# Substitutions in a minibinder against a bacterial PD(D/E)XK endonuclease domain protein

Target, a bacterial PD(D/E)XK endonuclease domain-containing protein: MEKIKREMLGIASEFAVASELGRRNIYAQPTFGHQKRTDLLIFNDTGNLLRVEAKGKQGTQWPNCKGISDRNSILVLVDFKAKEDIERPDFYILTLDDWLEFLQSVLQRFPNKGIEIDSDNCPVWTKQVKNGKPYMGCGITVKDVAHHKEKWDKIQALLK

Starting minibinder, 91 residues: MALTREELRKMARNLKRYAKRVWRWMKKERSRRGSSGFSDRDIQEHILRILLKYVRHRYGSRLSSSSSGSGSIMSAIRRYLRRVLRNLARQ

Backbone model:
């Protein structure tokens, strides 16, 4: 597959996720129609809202993942690496609990990096400061999330 | 078949809850990711569009059979949601 331009990667990821949800009879609506990266919104009939963020990669990792701030949010990681244009990308579905589990693994791997978890469950790398600001977020590899592959049932369970 | 009065009240309660939750989320995301030039008015109109699409998707066939002489149910829903969103922006 030819390289996806940076500005199109988010759009491709979002629509890929929306397509998979549609195939499962879940109506997901995009937000902020002019942004490169938008969230999908799912309304259930009982007044609950589920937010779904799609984040895509073509390289070895998903960069700058800021994670999941609450229980009404889902992160779907989309992998286009080594995919031909006729192939589905790979999908990895993370709930809040999955994100917190991943953060525990990050804290264990990098105990001396001064990592702090903020109120939105975003890792803050207090020893990596640029222009007076610490790096926020984390890179994620396929190895980090392999056990979350194609776990669409997590989204259906949150919509009950 | 037409939406009952009770179904309309339930829909209105849910729409208000959705509007509040999406409003709070979009305000937070605007702050969290830095402004992309979206005003409060821009957010209100975006939420309105999203919720009207949801209503049309979820209830569409039942809305057309419920037309009234003083305006469509969709027009009434639009007016209600604008009122809800205006009140949220004042807080």

The site combined strands carrying the hydrophobic target residues L41, F43 and L49 with loops rich in polar and charged side chains. Binder helix 1 lay across the strands, with W25 beside target D39 and R51, while helix 2 met target Y27, Q29, F43 and D45.

All structures and outcomes here were computed, and none was measured. Each variant was compared with its parent, the best design up to that point. Substitutions always refer to the binder.

## 1. E29D

E29D, in helix 1, made a far better predicted binder and became the parent. The glutamate had made no consistent contact, whereas the aspartate formed a salt bridge with target R51, despite lying near the acidic target D39. The two side chains share a charge, so the shorter one probably placed its carboxylate more suitably. Nearby, binder Y18 gained contact with target L49 and binder R21 with target N72, although some contacts with target F43 and D45 lapsed.

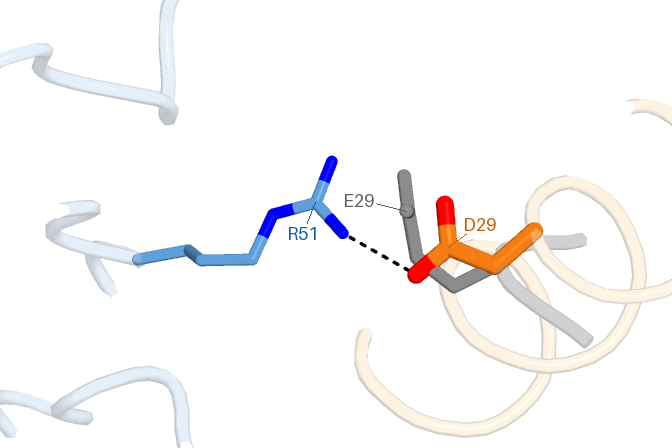
E29D beside target R51, with the old side chain in gray, the new one in orange and target residues in blue. Dashes in these pictures mark polar contacts in a single prediction; the text goes by what most predictions agree on, which may be fewer bonds.

## 2. K28R+H57R

With K28R in helix 1 and H57R in helix 2, the modelled interface improved, and both were carried forward. Binder K28 had paired with target D120. Arginine kept that salt bridge, added one to target D70 and hydrogen-bonded to target S69, as its broad guanidinium group can serve several partners at once. Position 57 rested against target Y27 before and after. The contacts suggest that R28 mattered more, but neither substitution was tested alone.

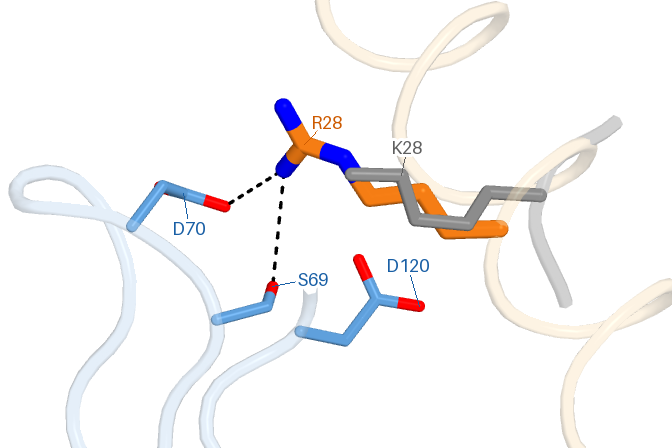
K28R with target S69, D70 and D120.

## 3. R21Q+S35D

The pair R21Q+S35D was predicted to be tolerated, with no advantage, so the parent stayed. In helix 1, R21 had hydrogen-bonded to target N48 and the backbone of L49, and lay against target L49 and N72. Glutamine only grazed the latter two. Binder loop position 35 had no regular partner as serine or aspartate. The arginine's hydrogen bonds therefore seemed dispensable in this setting.

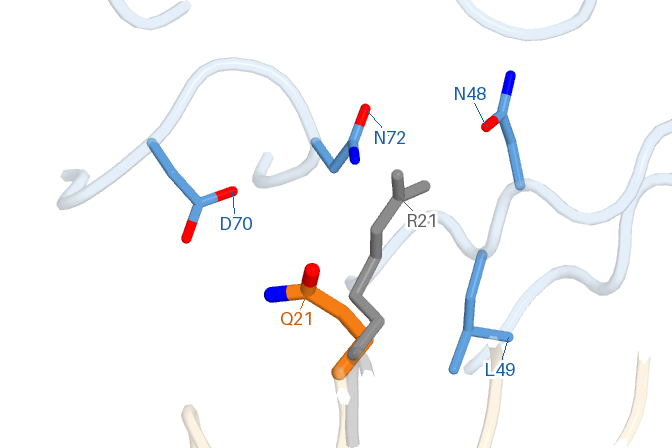
R21Q with target N48, L49, D70 and N72.

## 4. W25D+R28S

W25D+R28S, both in helix 1, ranked far worse and was discarded. Binder W25 had covered target L41, L49, L50, R51 and N72 and hydrogen-bonded to target D70. Aspartate formed a salt bridge with target R51, but gave up the hydrophobic cover and put a negative charge near D70. Serine at 28 lost the arginine's bonds to target S69, D70 and D120, and the binder settled in a different position. Either substitution could have been costly, and the new salt bridge evidently did not compensate.

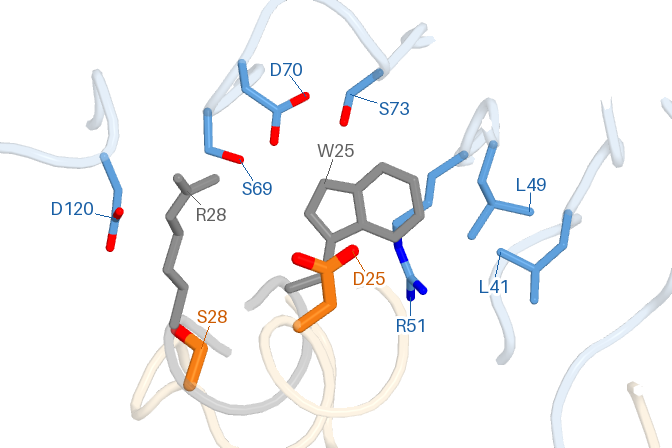
W25D+R28S amid target L41, L49, R51, S69, D70 and D120.

## 5. R21H+W25Y

Combining R21H and W25Y in helix 1 gave a much poorer predicted binder, and the parent was retained. Histidine still touched target L49 but lacked the arginine's hydrogen bonds. Tyrosine, though aromatic, kept only target R51 among the tryptophan's partners, and the salt bridge from binder D29 to R51 disappeared. Since position 21 had accepted glutamine, losing the larger indole ring is the likelier cause, although a penalty from histidine cannot be excluded.

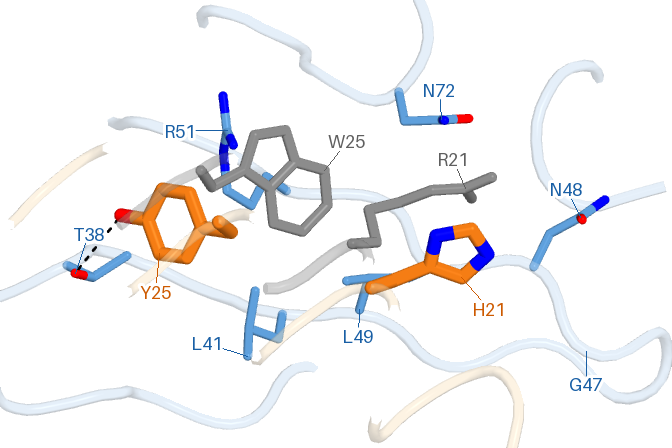
R21H+W25Y with target L41, N48, L49, R51 and N72.

## 6. M26R+R33D

M26R+R33D, again in helix 1, was predicted to be advantageous and became the new parent. Binder M26 had no lasting contact in the preceding parent, while arginine reached target H34 and formed a salt bridge with target D39, albeit near the positive target R51. Binder R33 had faced the similarly charged target R37. Aspartate turned that encounter into a salt bridge, and a backbone hydrogen bond to target K36 appeared. Binder D29 also gained a hydrogen bond to target H34. Better charge matching plausibly explains the gain, though the credit cannot be divided.

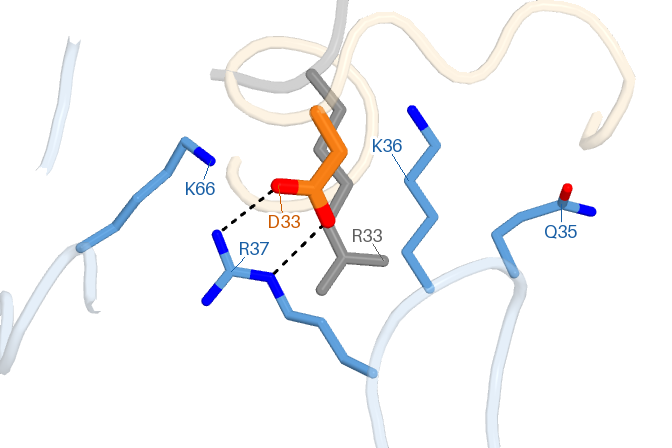
R33D with target Q35, K36, R37 and K66.

## 7. R57K

R57K left the ranking essentially unchanged and was not adopted. Both side chains lay against target Y27 from helix 2, suggesting that either long, basic residue could supply this contact.

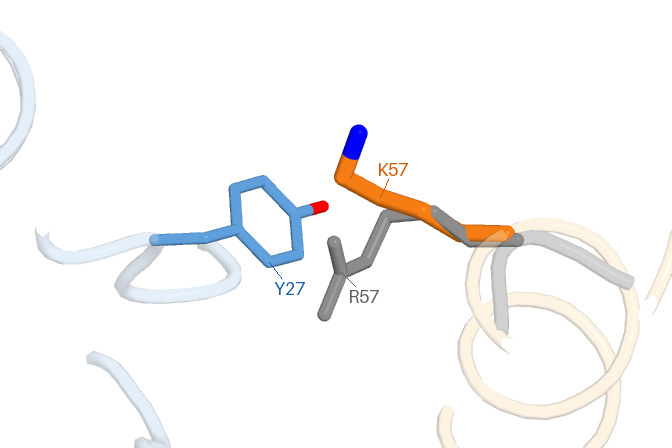
R57K beside target Y27.

## 8. R58G

Substituting R58G in helix 2 was expected neither to help nor to hurt, and the parent stood. Glycine removed the salt bridge to target D45, and helix 1 lost contacts with target G47 and H34. That ion pair apparently contributed little, perhaps because water competes well for exposed charges.

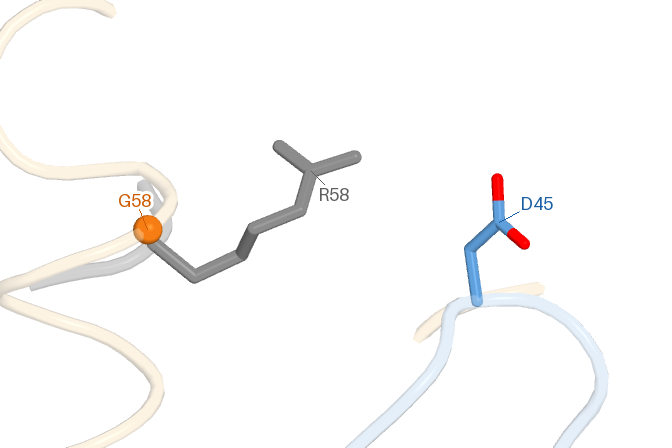
R58G beside target D45.

## 9. Y18S+D33G

The modelled interface deteriorated with Y18S+D33G, both in helix 1, and neither was kept. Binder Y18 had nestled against target F43, G47 and L49 while hydrogen-bonding to the backbone of target N44. The small serine only brushed F43 and L49. Glycine at 33 lost the bonds to target K36 and R37, and binder N14 and R17 also lost their contacts. Reduced hydrophobic burial, the missing salt bridge and glycine's low helix propensity could each have contributed.

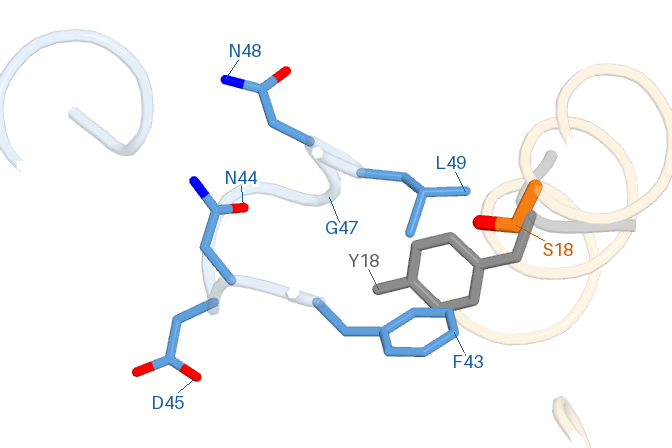
Y18S with target F43, N44, G47 and L49.

## 10. K53R

K53R, in helix 2, ranked level with the parent and was set aside. Arginine leaned on target Q29 just as lysine had. Unlike at position 28, the guanidinium group found no additional partners.

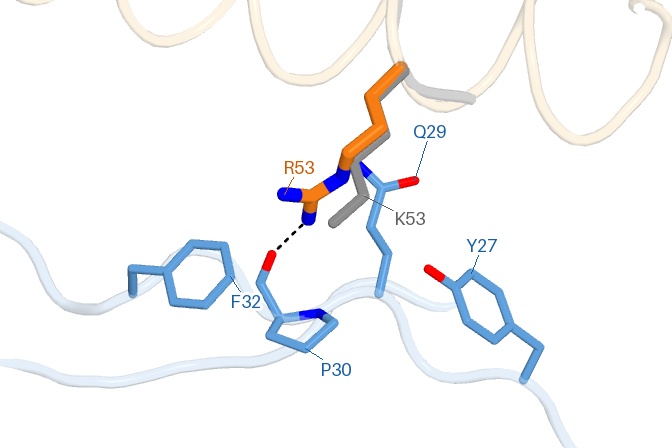
K53R near target Y27, Q29, P30 and F32.

## 11. R9E+S35D

The prediction for R9E+S35D was about the same as for the parent, which remained in place. Position 9 in helix 1 engaged the target with neither charge. In the binder loop, S35 had touched target Q35, whereas aspartate touched target K36 without forming a salt bridge. Binder D33 gained packing against target R37 while binder R26 and D29 lost contacts with target H34, a reshuffling with no clear net effect.

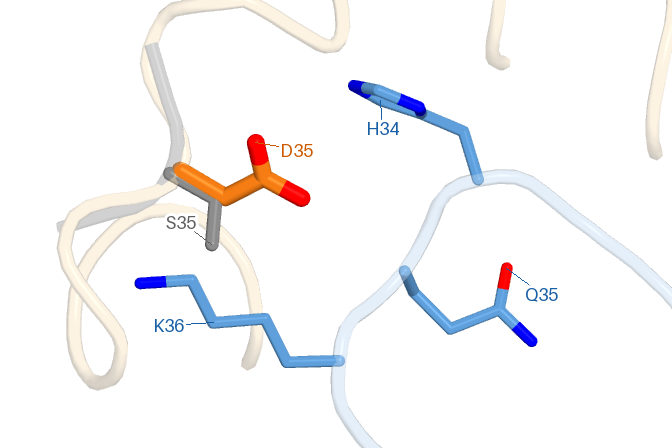
S35D with target H34, Q35 and K36.

## 12. Y54W

Y54W in helix 2 was predicted to be neutral and was not carried forward. Either ring sat against target F43. New contacts arose between binder N14 and target G47 and between binder R32 and target K66, but the larger ring itself found no new partner.

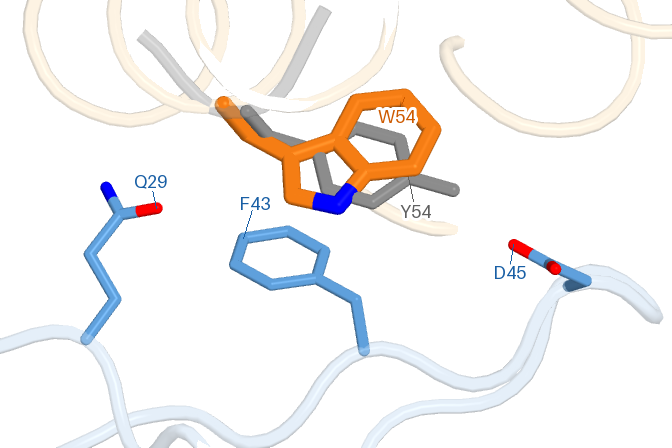
Y54W with target Q29, F43 and D45.

## 13. R17Q+S35D

With R17Q+S35D, the modelled interface held steady, so the parent was kept. In helix 1, R17 had rested on target G47, which glutamine scarcely reached. Aspartate at loop position 35 traded the contact with target Q35 for a glancing one with target H34, and binder Y54 gained a hydrogen bond to target D45. Neither substituted position appeared to bear much load.

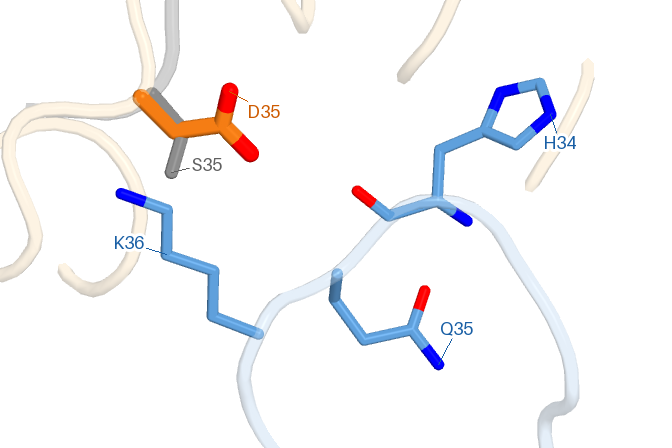
S35D near target H34, Q35 and K36.

## 14. N14H+K53V

N14H+K53V was an equally good predicted binder and did not replace the parent. In helix 1, histidine kept the asparagine's contact with target G47 but lost its hydrogen bond to the backbone of target D45. A new bond from binder R17 to the target G47 backbone may have offset this. In helix 2, valine still touched target Q29, suggesting that this contact needed no positive charge.

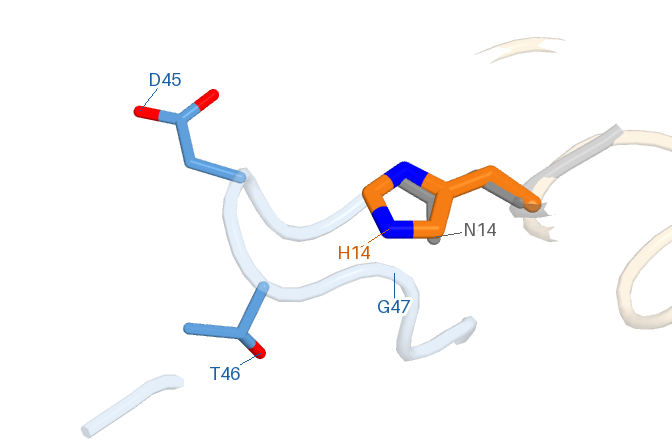
N14H with target D45, T46 and G47.

## 15. N14Q

N14Q in helix 1 made no appreciable difference to the ranking and was not retained. The longer amide lost the hydrogen bond to the target D45 backbone and only skimmed target N44, D45 and G47. Binder R17, R21 and R32 also lost contacts. As with histidine, the asparagine's bond seemed expendable.

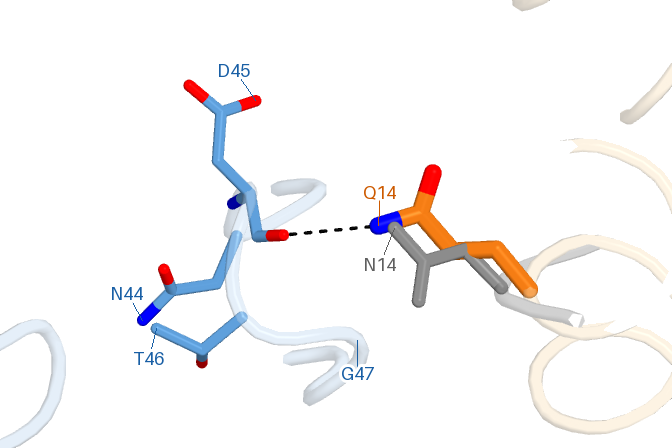
N14Q with target N44, D45, T46 and G47.

## What the target wants

The best design was variant 6, carrying M26R+K28R+E29D+R33D+H57R. It ranked far better than the start, and its interface was predicted with confidence.

Final sequence: MALTREELRKMARNLKRYAKRVWRWRKRDRSRDGSSGFSDRDIQEHILRILLKYVRRRYGSRLSSSSSGSGSIMSAIRRYLRRVLRNLARQ

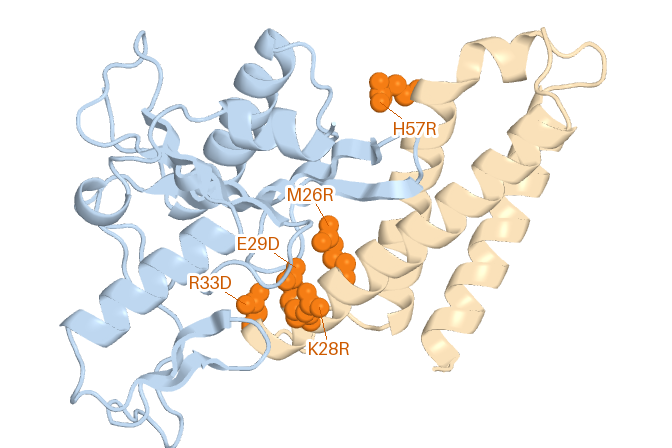
The final complex, with the target in pale blue, the binder in pale orange and side chains that differ from the start as orange spheres.

The predictions favor a helix 1 that combines large aromatic residues with well-matched charges. Binder W25 covered target L41, L49 and R51, and Y18 met target F43 and L49. Aspartate at 29, facing target R51, was the only gain traced to a single substitution. Paired substitutions supported arginine at 28 for target D70 and D120, arginine at 26 for target D39, and aspartate at 33 for target R37.

Helix 2 supplied hydrophobic contacts through I50 and L51, which were never varied, and through position 54, where tyrosine or tryptophan served. Binder positions 9, 14, 17, 21, 35, 53, 57 and 58 each accepted some change without a predicted gain.

The predictions argue against shrinking W25 or Y18 and against stripping the charges from 28 or 33, although these changes were only tested in pairs. They also suggest avoiding a positive residue at 33, opposite target R37.